Designing a nanobody against a YdaS family helix-turn-helix protein

The target, a YdaS family helix-turn-helix protein from Burkholderia gladioli: MDTSLIDIWRSLSRVQREDLAARCGTTANHLRNVAYRLKRCSPGLAVALERETCGRLRCDVLCPDKVDWSYLREGQK

The starting nanobody, numbered sequentially along its chain: QVQLVESGGGLVQAGGSLRLSCAVSGRSFSDYDMGWFRQAPGKEREFVAGIDSIRGTTYVADSAKGRFTISRDNAKNSVYLQMDSLKPEDTALYYCAARLGLPGLTDWYASHMSYWGQGTQVTVSS

Co-folded model of the target and the binder:
Amino acid sequence: MDTSLIDIWRSLSRVQREDLAARCGTTANHLRNVAYRLKRCSPGLAVALERETCGRLRCDVLCPDKVDWSYLREGQK
Amino acid sequence: QVQLVESGGGLVQAGGSLRLSCAVSGRSFSDYDMGWFRQAPGKEREFVAGIDSIRGTTYVADSAKGRFTISRDNAKNSVYLQMDSLKPEDTALYYCAARLGLPGLTDWYASHMSYWGQGTQVTVSS
């Protein structure tokens, strides 16, 4: 629950970083910039990061401003 | 990319044994959690056994405890499933799967796995 993208990033090897980024549809360089808050996390990347980290990262934490996540999650019930 | 190829399946009598192998190619094998899942006709794919990348901790589904053992050999980029005391209920297509190893991942859902093999058939005759 308390896991952040920068903590995940720092725990990964170069190969793991490249693999994670590719599976999220981005580059390791862009993901690093997002992890260090040099770039904002888009909604698409936030969803991909939640998926690829098996829920350790949360899209509503990564991208709180652009999407009404509460509405989307509630609507799935 | 990571590619997984299973082998070692076949037909065996109840009470027998089989050893499944999964050869892993592509990027760094040691960075991945590895697991075995199975799917019988008309059923959902279910977890069988897993081994994490960080400490080599093993996890075995209740249905397989005491009968199946998972191991990994990083020098050979391979994962093994030793299946003993086989039952007709173990008949299924067995898949090797991989996911990025992360601290604190202890749940083994199929939806968490990023790479899948083609599967190897295990048939246990009564």

All structures and binding outcomes here are computed predictions, and none comes from an experiment.

What happens when the nanobody takes Gly104Ala and Tyr115Phe, both in CDR3? Prediction: the design ranks lower than the starting sequence, which remains the parent. One mutation adds a methyl group and the other removes a hydroxyl. Neither sequence settles into a reliable position on the target, so there are no contacts to explain the difference.

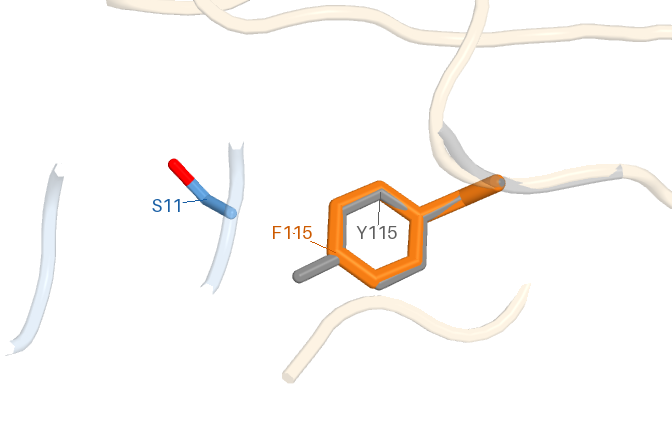
Tyr115Phe near target Ser11, with the old binder laid onto the new pose; in the close-ups, old side chains are gray, new ones orange and target residues blue. In every panel, a dashed line is a polar contact in that particular model; the text goes by what most predictions agree on, which may be fewer bonds.

How does the binder fare with Ile54Asn in CDR2 and Leu100Ile in CDR3? Prediction: the pair strengthens binding and becomes the parent sequence. The model now finds a definite placement, with binder Ile100 lying against Gln16, Asp19 and Leu20 on a target helix. Its branched hydrocarbon plausibly suits Leu20 and the carbon stems of the two polar residues. Binder Asn54 makes no consistent contact, but the mutations arrive together and neither can take sole credit.

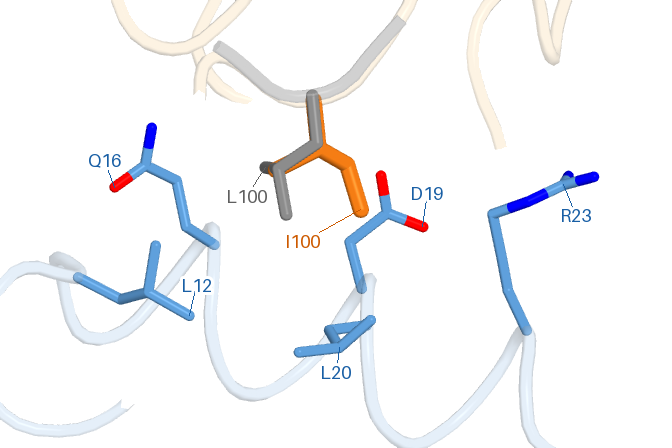
Leu100Ile with target Leu12, Gln16, Asp19, Leu20 and Arg23.

What do Gly101Thr and Ser114Asp do in CDR3? Prediction: they greatly destabilize the complex and are dropped. In the parent, the backbone of binder Gly101 hydrogen-bonds to target Gln16, while binder Ser114 touches and hydrogen-bonds to target Arg23. The mutant cannot be placed reliably. Threonine may restrict the loop, or aspartate may be repelled by nearby target Glu52, but the two effects cannot be separated.

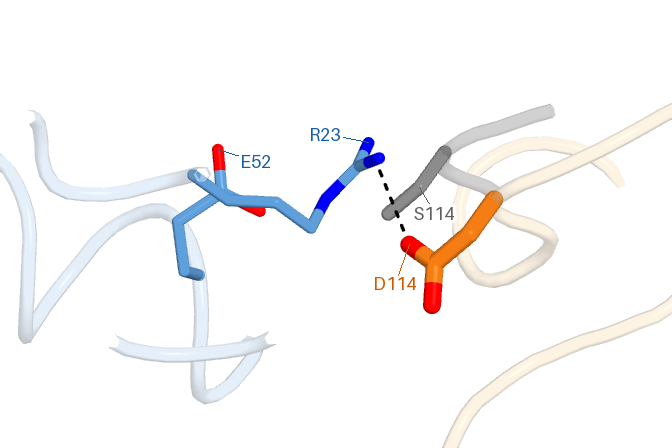
Ser114Asp with target Arg23 and Glu52.

What about Ser114Lys alone? Prediction: this is expected to be a weaker binder, so serine stays. Binder Lys114 still rests against target Arg23, and it adds a salt bridge to target Glu52 and a hydrogen bond to the backbone of target Arg51. However, serine's hydrogen bond to Arg23 is gone. That loss, with a positive charge now beside the arginine, may outweigh the new contacts.

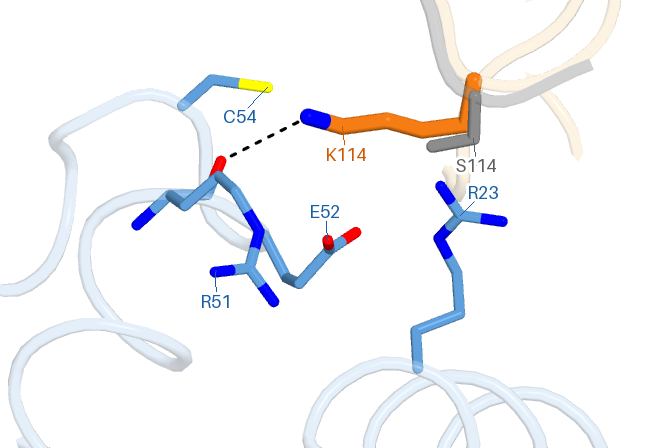
Ser114Lys with target Arg23, Arg51, Glu52 and Cys54.

How does Leu105Asp in CDR3 affect the complex? Prediction: it weakens binding and is set aside. Binder Leu105 lies against Cys54 and Arg56 in a target loop, whereas aspartate leaves the nanobody without a dependable pose. A carboxylate might pair with the arginine, but this site seems to value leucine's nonpolar surface more.

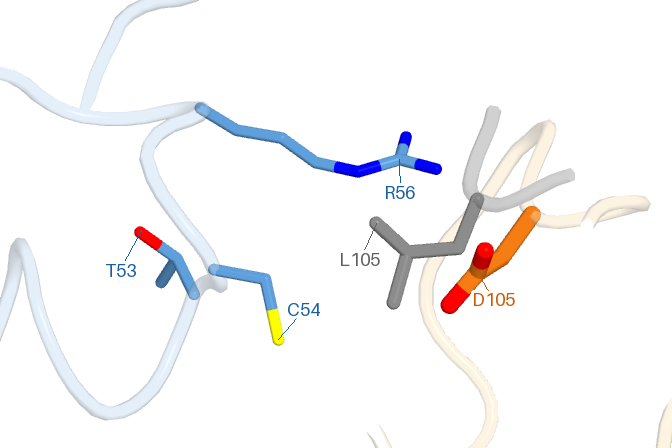
Leu105Asp with target Thr53, Cys54 and Arg56.

What follows from Ser28Thr and Tyr32Arg in CDR1? Prediction: the calculation disfavors the pair, and the parent is unchanged. Binder Thr28 touches target Val15 as serine did, and binder Arg32 replaces tyrosine's hydrogen bond to target Asp19 with a salt bridge. Elsewhere, binder Ile100 trades target Gln16 and Asp19 for Leu12, and binder Asp31 loses its hydrogen bond to target Ser13. Binder Leu102 and Ser114 gain contacts with target Ile8 and Glu52, respectively, but the rearrangement apparently costs more than it returns.

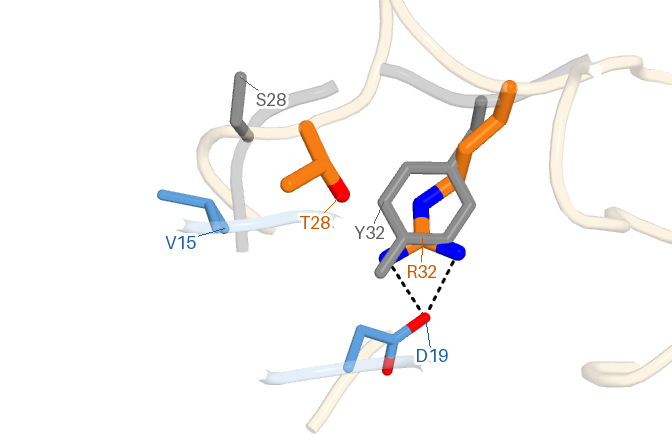
Ser28Thr and Tyr32Arg with target Val15 and Asp19.

Where do Gly104Tyr and His112Asn, both in CDR3, leave the design? Prediction: it ranks lower and is not kept. In the parent, binder Gly104 only grazes target Arg56, and binder His112 sits against target Cys54. The mutant has no well-defined placement. Adding a bulky ring at 104 or removing the ring beside the cysteine could each be responsible.

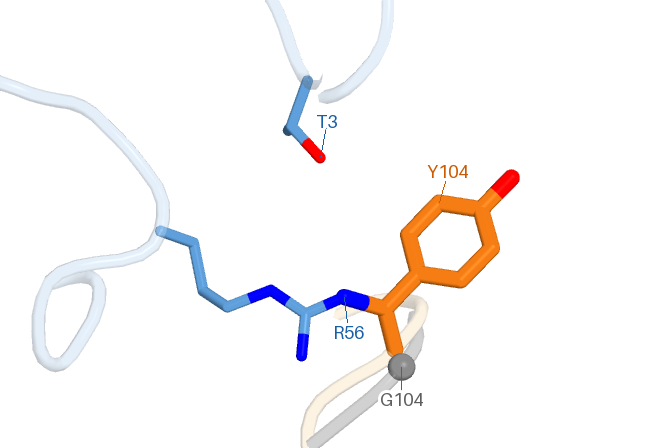
Gly104Tyr with target Thr3 and Arg56.

What does Gly104Lys do by itself? Prediction: binding is essentially unchanged, and the parent keeps glycine. Binder Lys104 brushes target Arg56 as lightly as glycine did, while binder Tyr32 picks up contact with target Asp19. There seems to be room here for a long, flexible side chain, but little for it to gain.

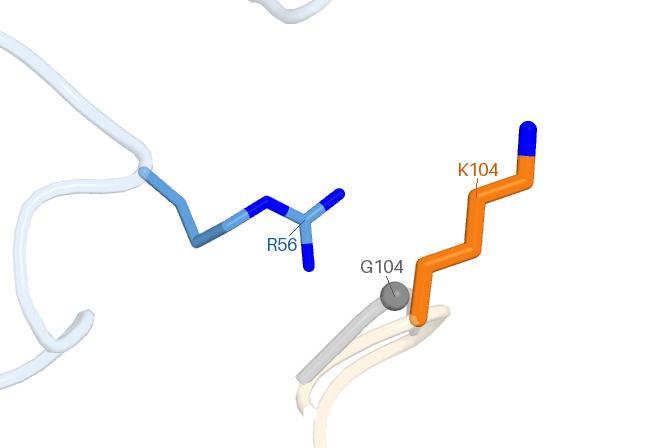
Gly104Lys with target Arg56.

What is the effect of Phe29Ser in CDR1? Prediction: it stabilizes the complex and is carried forward. Neither side chain at binder position 29 stays in contact with the target. Around it, binder Asp31 takes over from Ser28 against target Val15, and binder Tyr32 now rests against target Asp19. Removing the large ring may let CDR1 settle differently along the helix.

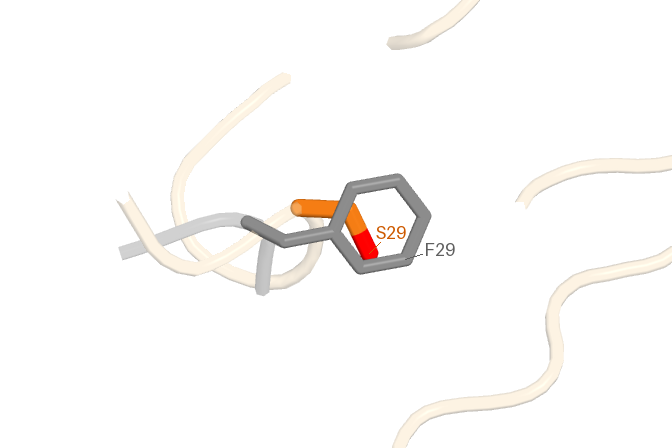
Phe29Ser, with no target residue close enough to be drawn.

How does Asp33Asn, also in CDR1, compare? Prediction: the design ranks higher and becomes the parent sequence. Binder residue 33 has no lasting target contact in either form, so losing its charge probably acts indirectly. Binder Arg99 gains a hydrogen bond to the backbone of target Glu52, binder Pro103 meets target Ile8, and the backbone of binder Gly104 hydrogen-bonds to target Arg56. Hydrogen bonds from binder Gly101 to target Gln16 and from binder Ser114 to target Arg23 drop out.

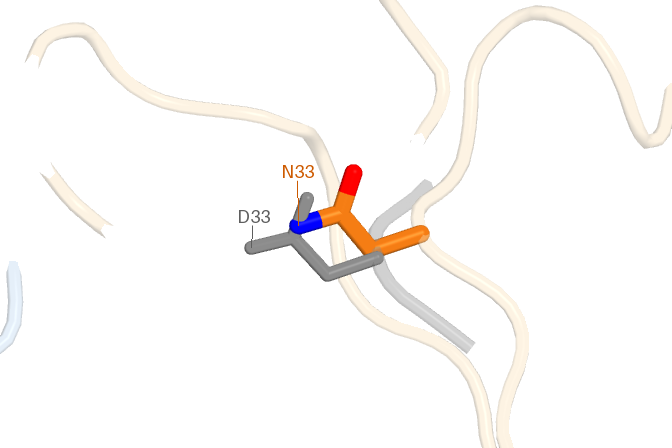
Asp33Asn, with no target residue near enough to be shown.

What comes of Ser53Thr in CDR2 together with His112Phe in CDR3? Prediction: this is expected to be a stronger binder, and both mutations join the parent. Binder Thr53, like serine, only skims target Gln16. Binder Phe112 keeps histidine's contact with target Cys54, while binder Pro103 loses target Ile8. A nonpolar ring may suit the cysteine better, although the contacts do not reveal which mutation helps.

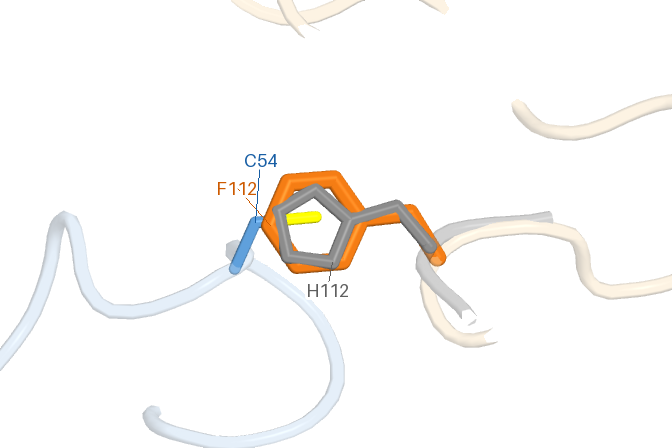
His112Phe with target Cys54.

How do Pro103His and Tyr115His play out in CDR3? Prediction: they sharply weaken binding and are discarded. In the parent, binder Pro103 touches target Ser11 and makes a backbone hydrogen bond to target Arg56. Binder Tyr115 lies against target Asp19 and Arg23 and hydrogen-bonds to the aspartate. With two histidines, no trustworthy pose remains, perhaps because the loop loses proline's rigidity, tyrosine's reach, or both.

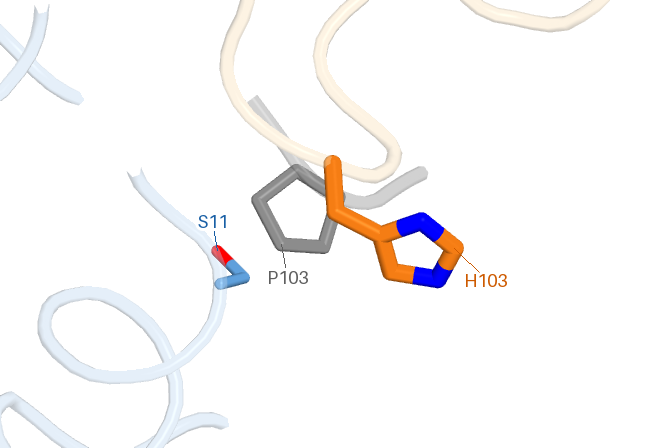
Pro103His with target Ser11.

What happens with Leu102Ile and Leu105Phe in CDR3? Prediction: the calculation strongly disfavors them, and both leucines stay. Binder residue 102 keeps target Thr53 but exchanges target Arg56 for Ile8. Binder Phe105 touches target Cys54 and Arg56 as leucine did, and binder Gly101 regains its backbone hydrogen bond to target Gln16. These modest shifts do not account for so large a drop, though a poorer fit of the new shapes is possible.

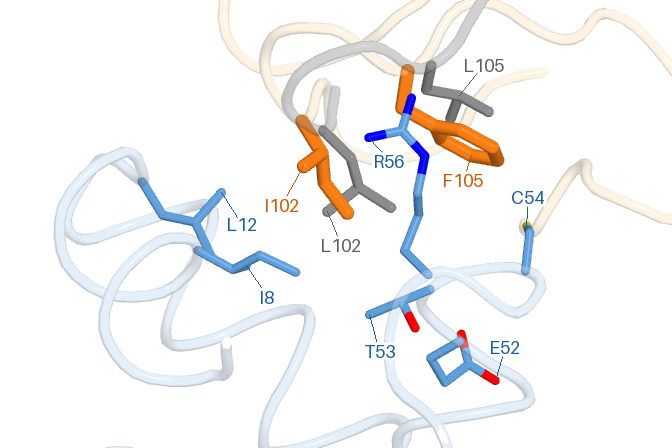
Leu102Ile and Leu105Phe with target Ile8, Leu12, Glu52, Thr53, Cys54 and Arg56.

What does Tyr115Phe do alone in the current parent? Prediction: it greatly destabilizes the complex, so tyrosine is retained. Binder Tyr115 contacts target Asp19 and Arg23, and the phenylalanine version cannot be placed with any certainty. Since only the hydroxyl is removed, its hydrogen bond to Asp19 is probably an important anchor that a ring alone cannot supply.

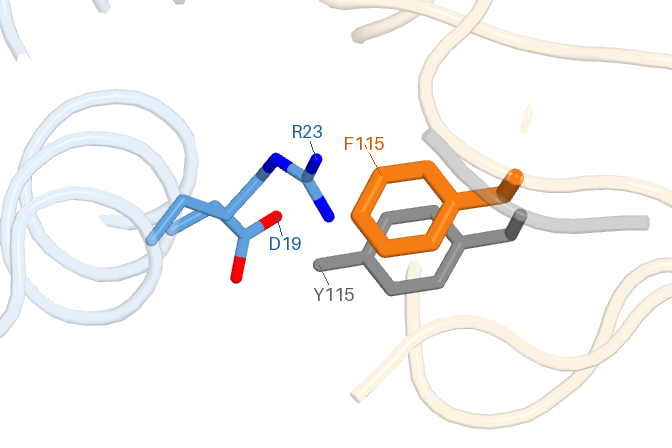
Tyr115Phe with target Asp19 and Arg23.

How does the binder respond to Leu105Ile? Prediction: the design ranks far lower and is not adopted. Binder Ile105 keeps target Arg56 but no longer reaches target Cys54, and binder Leu102 also loses Arg56. Isoleucine has the same atoms as leucine but branches closer to the backbone, which suggests that this site depends on shape as well as hydrophobicity.

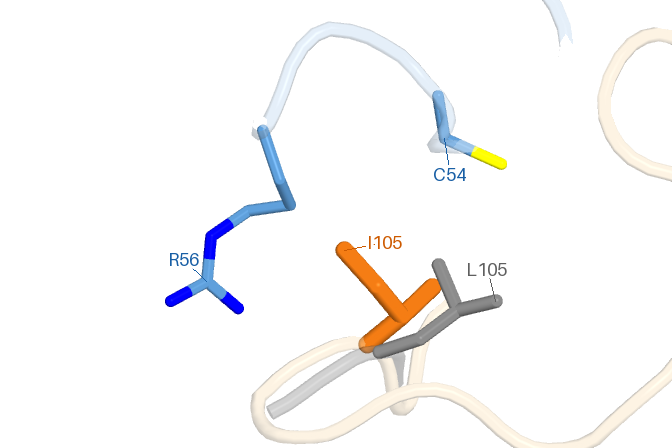
Leu105Ile with target Cys54 and Arg56.

What results from Gly104Pro and Ser114Tyr in CDR3? Prediction: binding is much weaker, and the parent stands. There, binder Gly104 makes a backbone hydrogen bond to target Arg56, and binder Ser114 again hydrogen-bonds to target Arg23, with its backbone also taking part. The mutant has no settled pose. Proline constrains the backbone and lacks an amide hydrogen, while tyrosine may crowd Arg23, so either could be the cause.

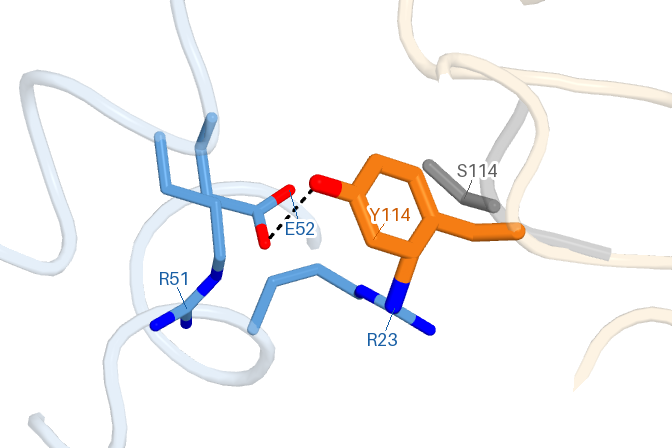
Ser114Tyr with target Arg23, Arg51 and Glu52.

The best design overall carries Phe29Ser, Asp33Asn, Ser53Thr, Ile54Asn, Leu100Ile and His112Phe. It ranks far above the starting nanobody, and its interface is predicted with confidence.

Its sequence is: QVQLVESGGGLVQAGGSLRLSCAVSGRSSSDYNMGWFRQAPGKEREFVAGIDTNRGTTYVADSAKGRFTISRDNAKNSVYLQMDSLKPEDTALYYCAARIGLPGLTDWYASFMSYWGQGTQVTVSS

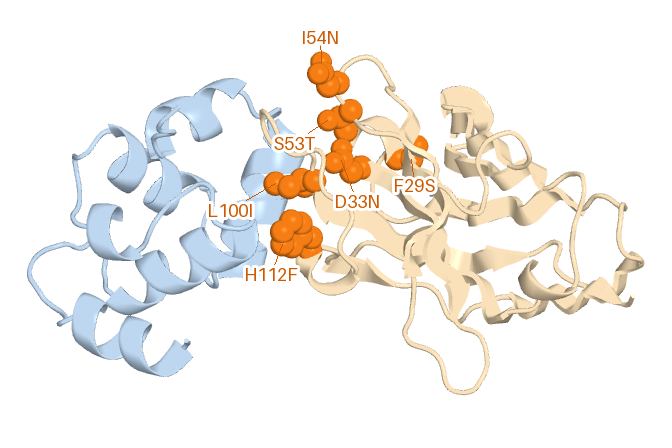
The whole final complex, with the target pale blue, the binder pale orange and the side chains that differ from the start as orange spheres.

The predictions favor a binder that covers two neighboring patches of this target. One is the helix bearing Val15, Gln16, Asp19, Leu20 and Arg23, where binder Ile100 supplies nonpolar contact and polar groups do much of the rest. Target Asp19 takes hydrogen bonds from binder Tyr32 and Tyr115 and a salt bridge from binder Arg27, and the evidence is clearest for keeping the Tyr115 hydroxyl. Target Arg23 appears to prefer a small, neutral hydrogen-bonding partner, binder Ser114. Binder Asp31 links target Ser13, Val15 and Gln16.

The other patch runs from target Glu52 to Arg56 and favors nonpolar side chains of the right shape: binder Leu102 against Thr53 and Arg56, Leu105 against Cys54 and Arg56, and Phe112 against Cys54. The backbone of binder Pro103 and Gly104 hydrogen-bonds to target Arg56, and binder Arg99 reaches the backbone of target Glu52. Away from direct contact, the calculation favors serine at binder position 29 and asparagine at 33.

The predictions argue against removing the hydroxyl at binder position 115, replacing Leu105 even with its isomer, or putting a charged or bulky residue at 114. They also caution against disturbing existing contacts to gain a salt bridge, since both designs whose new side chain formed one rank lower than their parent.